Mutating an antibody Fv against a ryanodine receptor protein

The starting design was an antibody Fv that sat against a mostly helical patch of its target, the ryanodine receptor Ryr from Planctomycetaceae. The structures and binding outcomes described here are computational estimates, and none has been measured.

Target sequence, possibly a single domain of the protein: MKTYTPDPIDTSHIKLPTETLDLLEQLAANNHDVWARQRIQDGWTYGPKRDDDKKANPCLVPYNDLPESEKEYDRNTANEVLKAIVALGYRIEK

Starting design: VH: QVQLVQSGAEVKKPGASVKVSCKASGYTFTNFKINWMRQAPGQGLEWMGWIDAKDGDTKYADKFQGRVTFTLDTSISTAYMELSRLRSDDTAVYYCARETKLYGLLLYWGQGTLVTVSS VL: DVVMTQSPLSLPVTLGQPASISCRSSQSLVKEDAYILLHWYLQKPGQSPQLLIYKVSDRSSGVPDRFSGSGSGTDFTLKISRVEAEDVGVYYCMQRTYDPLTFGQGTKLEIK

Computed backbone of the complex, before any changes:
């Protein structure tokens, strides 16, 4: 079986306007809520430790209550989506 | 585009109060905090505190606690700073600034309001 | 409160020459699993402050690349590789790593 090597879109040269920092945080929070809603629909609940057998996850809290390290996952994902849009030849306008 | 427009210059006597307005446009007012700073003539920037437009929560710098009050009128997207018991050393330009969601940057500033306190 | 100390407070510079401004914090701005929230603002004569550099080294949009920021811990530097007339004003460092946010005293850059 071949080893999986991720190959995301190269966004290394994309610089987003500073104004997108407001958009970035809102998208990060939305990413979390979309994920959490799906987990809850699948029967998951809050638990202090992840337990797949009991469907418990410590991140099933509001975005603002997440540890900063967990918020950074959502921020990094949102940032790369915004940059990928630009790298693919689109423009982001309000 | 994000804009913060402040009320005009004021001349006050010692012991009076002043209320400076900061009208916001170009964004959802209730999603962000407004910070207040002042700058005495020839001096640097001094942080006075913030108000969270979401719920009206406030933080005041210790130096101003008890003399400054931040308020909102969300129906007109406006924040207010009221400073009481004015002294001559309260003469300064007063600024509002909206911080960004991420990193708390003071990216957008009002034009400033000169408040002169003289006998 | 974290005290931010700038040096020099007055900086006369010849057009086209480099300039360097130091900003020192009274305690380390490094926190575990967090960005260093050290920012630089420029206040041009008669204007409100404007963001120049954030997170130590990231230029705000529209800021020319002759401006650069660096540093970590307690020592931070803003550099201008070639000073232009439009660079005149007062430069402030500001930290938000710790509450409350605090500004340096300002560095007045002038063309001599």
């Amino acid at each position: 079986m071949k080893t999986y090597t991720p190959d995301p879109i190269d966004t290394s040269h994309i610089k987003l306007p500073t104004e997108t920092l407001d958009l970035l945080e809102q998208l990060a929070a939305n990413n979390h809520d979309v994920w959490a809603r799906q987990r809850i629909q699948d029967g998951w609940t809050y638990g202090p430790k992840r337990d797949d057998d009991k469907k418990a996850n410590p991140c099933l809290v509001p975005y603002n209550d997440l540890p900063e390290s967990e918020k950074e996952y959502d921020r990094n994902t949102a940032n790369e989506v915004l940059k990928a849009i630009v790298a693919l030849g689109y423009r982001i306008e309000k | 585009q994000v804009q913060l427009v402040q009320s005009g210059a004021e001349v006050k006597k010692p012991g009076a109060s002043v209320k400076v307005s900061c009208k916001a446009s170009g964004y959802t007012f209730t999603n962000f905090k407004i910070n207040w700073m002042r700058q005495a003539p020839g001096q640097g920037l001094e942080w006075m505190g913030w108000i969270d437009a979401k719920d009206g929560d406030t933080k005041y710098a210790d130096k101003f606690q008890g003399r400054v009050t931040f308020t909102l009128d969300t129906s007109i997207s406006t924040a207010y700073m009221e400073l009481s018991r004015l002294r001559s050393d309260d003469t300064a330009v007063y600024y509002c600034a909206r911080e960004t969601k991420l990193y708390g940057l003071l990216l957008y500033w009002g034009q400033g309001t000169l408040v002169t306190v003289s006998s | 409160d974290v005290v931010m100390t700038q040096s020099p407070l007055s900086l006369p510079v010849t057009l086209g020459q480099p300039a360097s401004i130091s900003c020192r914090s009274s305690q380390s701005l490094v926190k575990e699993d967090a960005y260093i929230l050290l920012h630089w603002y420029l206040q041009k004569p008669g204007q409100s402050p404007q963001l120049l550099i954030y997170k130590v080294s990231d230029r705000s949009s529209g800021v020319p690349d002759r401006f650069s920021g660096s540093g970590s811990g307690t020592d931070f530097t803003l550099k201008i590789s070639r000073v232009e007339a439009e660079d005149v004003g007062v430069y402030y460092c500001m930290q938000r790593t710790y509450d409350p946010l605090t500004f340096g005293q300002g560095t007045k850059l002038e063309i001599k």

Positions are numbered sequentially along each chain, without an antibody numbering scheme. CDR-H3 lay at the centre of the interface. VH R98 formed a salt bridge with target D22, which also met the ring of VH F32 and the backbone of VH K101. Next door, VH L102, VH Y103 and VL Y54 gathered around target L21. VL S60 and S61 hydrogen bonded to target T18, while VH L107 and Y108 rested on target T18 and E19, respectively.

The first variant combined L to F at VH position 105, Y to R at VL position 54 and R to G at VL position 59. It was expected to be a weaker binder than the start. Originally, VH L105 had grazed target T18 and L21, the framework residue VL Y54 had covered target L21, and the backbone of VL R59 had bonded to target K15. The variant could not be placed reliably, so its contacts are unknown, though a charged arginine would plausibly suit a leucine less well than an aromatic ring did.

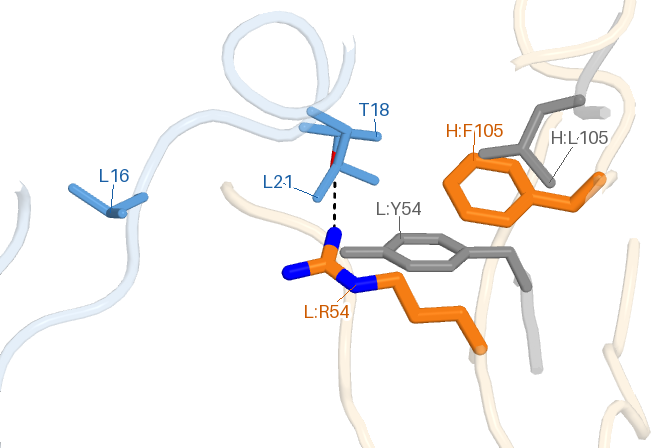
VL Y54 to R and VH L105 to F near target L16, T18 and L21, with old side chains in gray, new ones in orange and target residues in blue. The close-ups each come from a single predicted structure, whose polar contacts are dashed; only those that persist from model to model count as bonds in the text.

Next came G to A at VH position 26, L to I at VH position 107 and S to R at VL position 60. The prediction was again for a weaker binder. The old residues had supplied a backbone hydrogen bond to target K94 and both packing and a hydrogen bond at target T18. Arginine may have been too bulky for the serine's place, but there was no trustworthy pose to check.

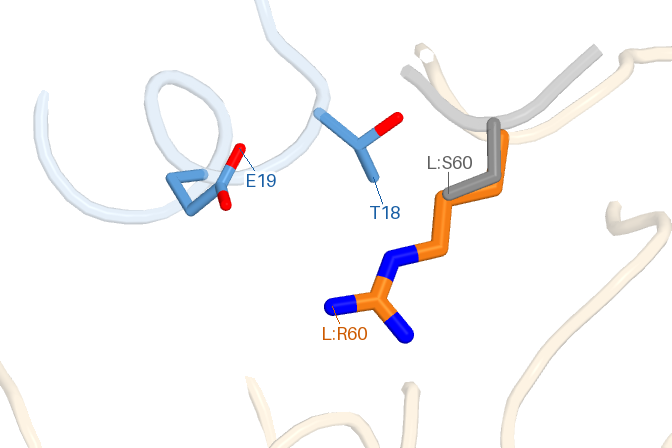
VL S60 to R, with target T18 and E19.

A lone mutation, L to R at VH position 107, was also expected to weaken binding. The leucine had lain against target T18, whose methyl group offers a small nonpolar surface. A long, charged side chain probably fitted poorly there, although the modelled complex was too uncertain to show it.

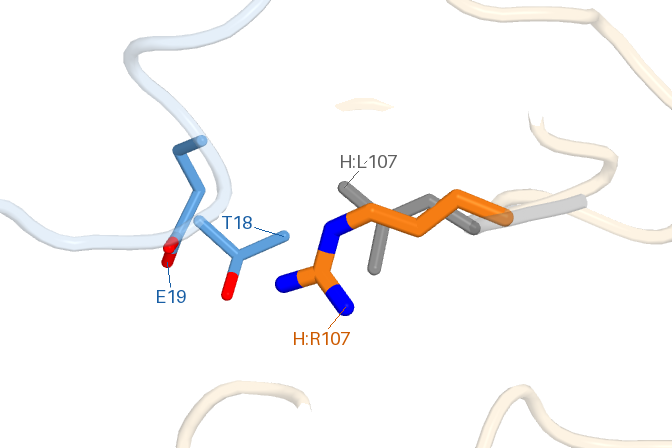
VH L107 to R beside target T18 and E19.

Still working from the start, the next variant made two VL mutations, Y to H at position 35 and R to Q at position 59. It was expected to be a stronger binder and became the best design so far. The tyrosine in CDR-L1 had hardly reached target E72, whereas histidine leaned on it and formed a hydrogen bond. In CDR-L2, arginine had held a positive charge close to target K15, and glutamine offered a hydrogen bond without that repulsion. Either mutation could explain the gain, which came even though VH K101 slipped off target E25.

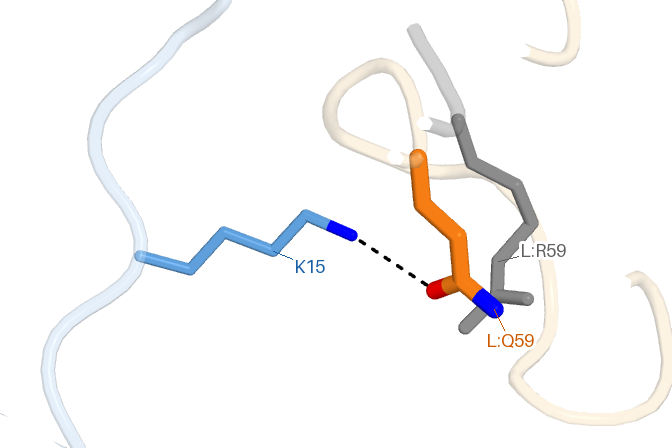
VL R59 to Q next to target K15.

On that background, K to L at VH position 101 gave what was expected to be a much stronger binder, and it was carried forward. Both residues touched target D22 and bonded to it through the backbone, but leucine also lay against target E25 and Q26. Lysine might seem the natural partner for this acidic stretch, yet it had formed no salt bridge. Glutamate and glutamine have nonpolar stems below their polar tips, and leucine probably gained by covering them.

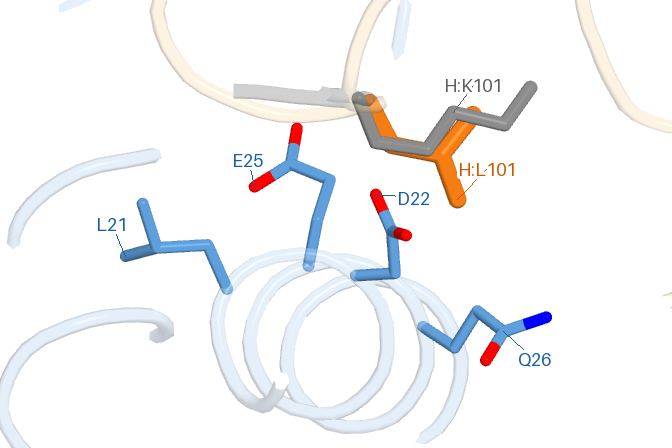
VH K101 to L among target L21, D22, E25 and Q26.

The following variant had L to I at VH position 101 and L to W at VH position 102. Predicted binding fell below that of the best design so far. Isoleucine kept only the contact with target E25, losing even the backbone bond to target D22. Tryptophan stayed on target L21 and R75 and gained a hydrogen bond to target E72, but gave up target L24 and E25. Contacts shifted elsewhere too, with VL Y54 leaving target L21, which suggests that the new shapes changed how the Fv was seated.

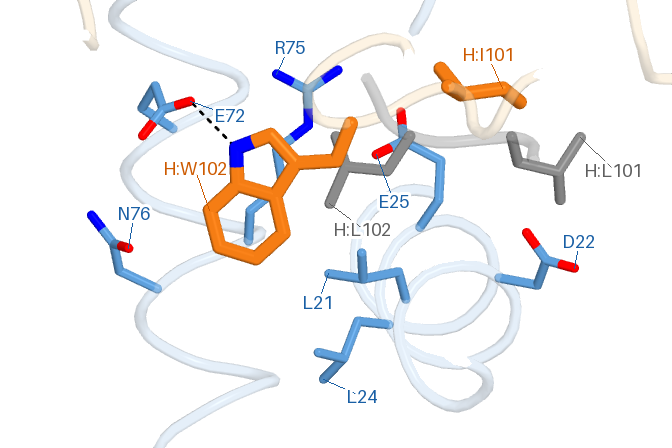
VH L101 to I and L102 to W, with target residues including L21, D22, L24, E25, E72 and R75.

Another variant brought together F to Y at VH position 32, L back to K at VH position 101 and H to N at VL position 35. A far weaker binder was expected. The tyrosine still touched target D22, and the asparagine kept a hydrogen bond to target E72 without histidine's packing. Lysine lost the contacts with target E25 and Q26. Given the earlier single mutation at that position, this reversal was probably a large part of the cost.

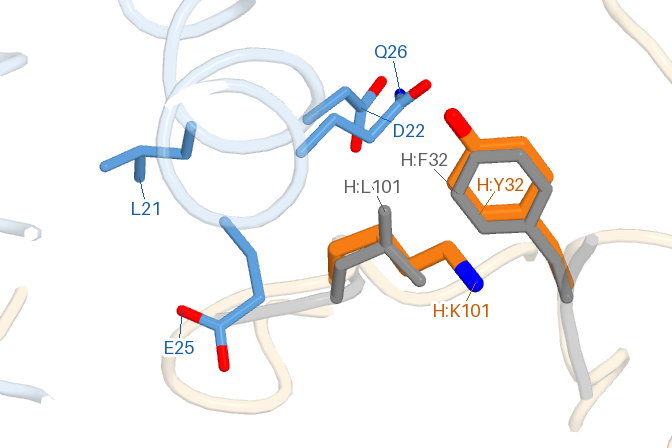
VH L101 to K and F32 to Y near target L21, D22, E25 and Q26.

Changing Y to F at VH position 108 left expected binding about the same, and the tyrosine was retained. Both rings rested on target E19, so the hydroxyl appeared to add little.

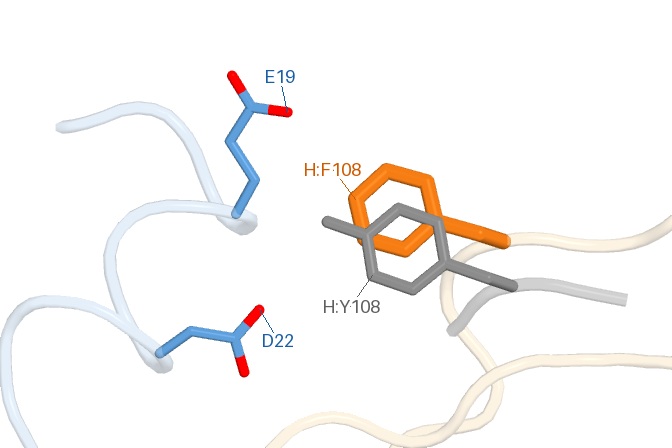
VH Y108 to F, with target E19 and D22.

Then came G to M at VH position 26, N to D at VH position 31 and I to T at VL position 36. This variant was expected to be a stronger binder, and all three mutations entered the best design so far. The contacts did not explain why. VH M26 made the same backbone bond to target K94 as glycine had, VH position 31 still only brushed target Q26, and VL position 36 had no lasting contact before or after.

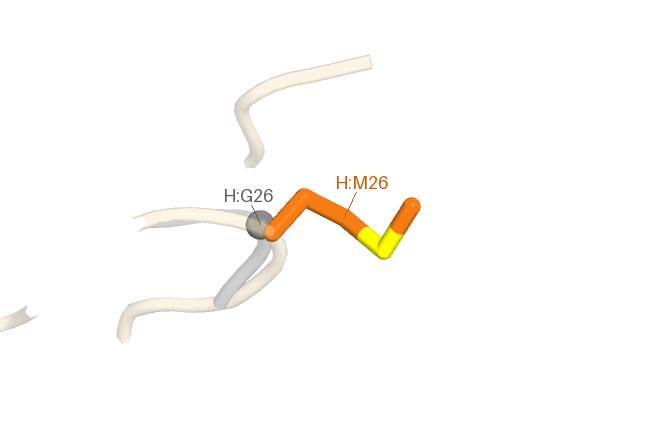
VH G26 to M, with no target residue near enough to be drawn.

With S to L at VL position 61, the design was predicted to bind more weakly. Serine had hydrogen bonded to both the side chain and the backbone of target T18. Leucine kept the bond made by its own backbone, stayed on target P17 and reached target K15, but it had no hydroxyl. The added packing apparently did not repay the lost hydrogen bonds.

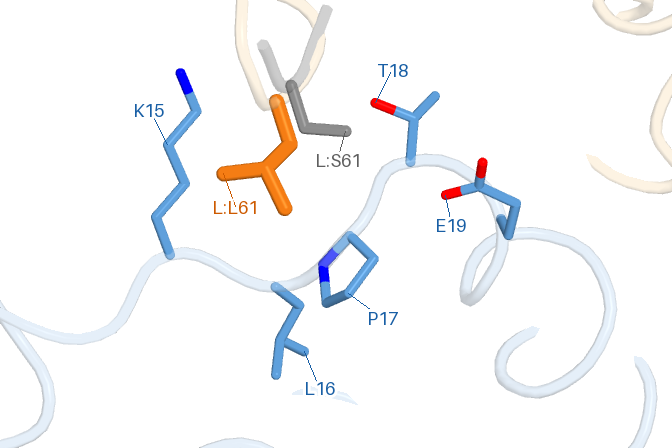
VL S61 to L alongside target K15 through E19.

Three VH mutations followed: R to F at position 98, T to A at position 100 and Y to K at position 108. Together they were expected to make a much weaker binder. The salt bridge to target D22 vanished, alanine scarcely reached that aspartate where threonine had pressed against it, and lysine made no stable contact in place of the ring on target E19. The losses spread, as VH F32, L102 and M26 let go of target D22, L24 and K94, respectively. The salt bridge is a likely culprit, but its removal was never tested alone.

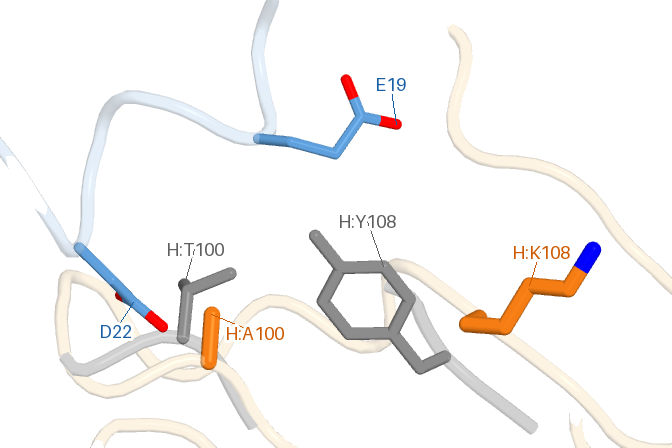
VH Y108 to K and T100 to A near target E19 and D22.

Replacing Y with A at VH position 103 yielded a weaker predicted binder. Tyrosine had helped to cover target L21, while alanine made no consistent contact, presumably leaving the leucine more exposed.

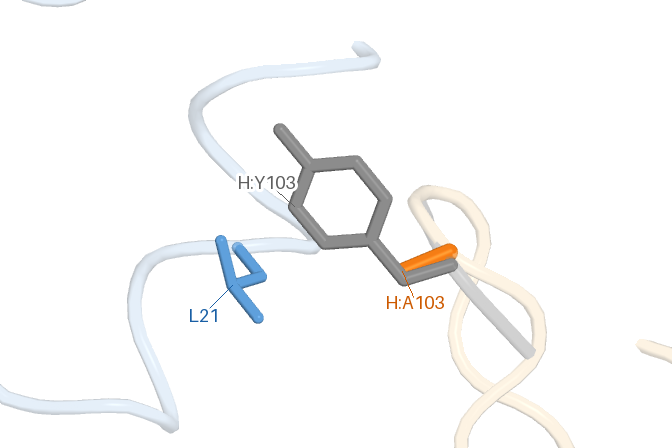
VH Y103 to A beside target L21.

A single change of F to K at VH position 32 was expected to weaken binding greatly. Phenylalanine had sat against target D22, but lysine only skimmed it despite the opposite charge. At the edge, VH Y27 came to rest on target K94 as VH M26 lost its bond there. A flexible, charged chain seemed a poor substitute for the ring, and it may also have been repelled by VH R98, which already engaged the same aspartate.

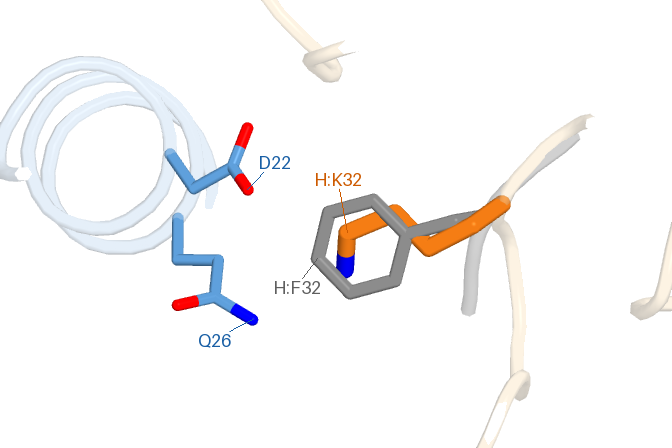
VH F32 to K, with target D22 and Q26.

Pairing D to E at VH position 57 with D to G at VL position 33 made no real difference to expected binding, and neither was adopted. VH position 57 stayed out of regular contact with the target. The VL glycine gave up the aspartate's packing and hydrogen bond at target S69 and merely grazed target E68, while VH L105 settled onto target L21. Either the lost contacts mattered little or the new one offset them.

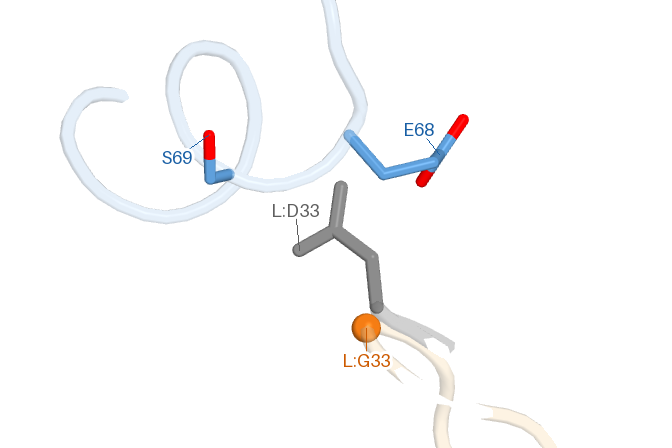
VL D33 to G near target E68 and S69.

A variant with Y to Q at VH position 27 and Y to F at VL position 54 was expected to be a weaker binder. Locally, little changed: glutamine touched target K94 as lightly as tyrosine had, and phenylalanine remained on target L21. VH M26 did lose its backbone bond to target K94, which may have contributed, but neither mutation could be singled out.

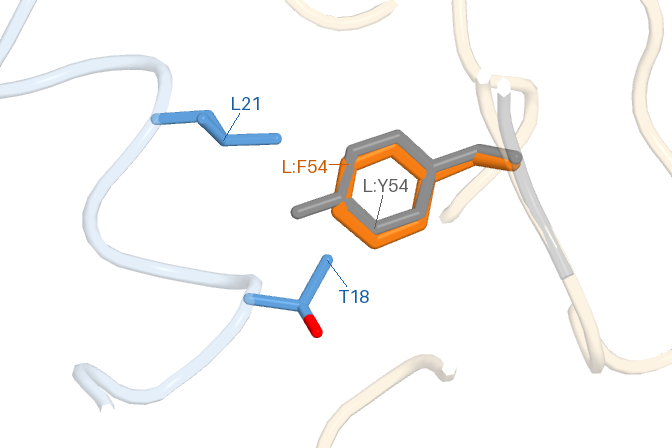
VL Y54 to F, with target T18 and L21.

The best design overall therefore carried M26, D31 and L101 in VH, and H35, T36 and Q59 in VL. It was expected to be a much stronger binder than the start, with moderate confidence in the modelled interface. The hydrogen bond from VL H35 to target E72 persisted in this model, while the one from VL Q59 to target K15 did not.

Final design: VH: QVQLVQSGAEVKKPGASVKVSCKASMYTFTDFKINWMRQAPGQGLEWMGWIDAKDGDTKYADKFQGRVTFTLDTSISTAYMELSRLRSDDTAVYYCARETLLYGLLLYWGQGTLVTVSS VL: DVVMTQSPLSLPVTLGQPASISCRSSQSLVKEDAHTLLHWYLQKPGQSPQLLIYKVSDQSSGVPDRFSGSGSGTDFTLKISRVEAEDVGVYYCMQRTYDPLTFGQGTKLEIK

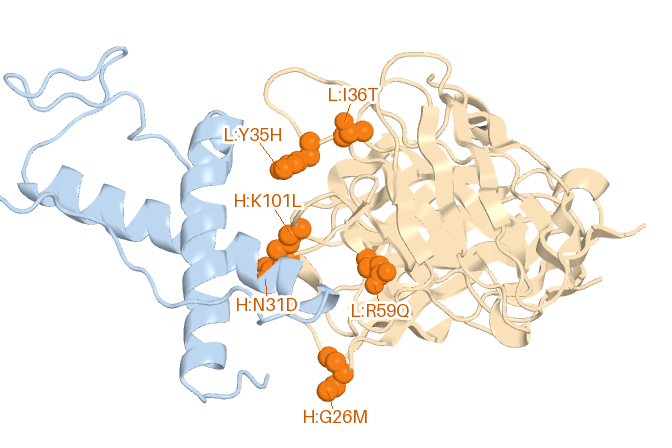
The whole final complex, with the target in pale blue, the binder in pale orange and side chains that differ from the start as orange spheres.

For this target, the predictions favor a binder that fits closely around the helix bearing L21 and D22. The clearest gain came from leucine at VH 101, lying across target D22, E25 and Q26. Target D22 was best served with arginine at VH 98, threonine at VH 100 and phenylalanine at VH 32, and target L21 with leucine at VH 102 and tyrosines at VH 103 and VL 54. Around target T18, the models favor small hydrogen bonding serines at VL 60 and especially VL 61, plus leucine at VH 107. Either tyrosine or phenylalanine at VH 108 suits target E19. Histidine at VL 35 and a neutral glutamine at VL 59 were favored as a pair.

The main thing to avoid is adding positive charge simply because the site is acidic: lysine at VH 32 or 101 and arginine at VH 107 were all predicted to bind worse than nonpolar residues there. The predictions also argue against stripping the ring from VH 103 or trading the hydroxyl at VL 61 for nonpolar bulk.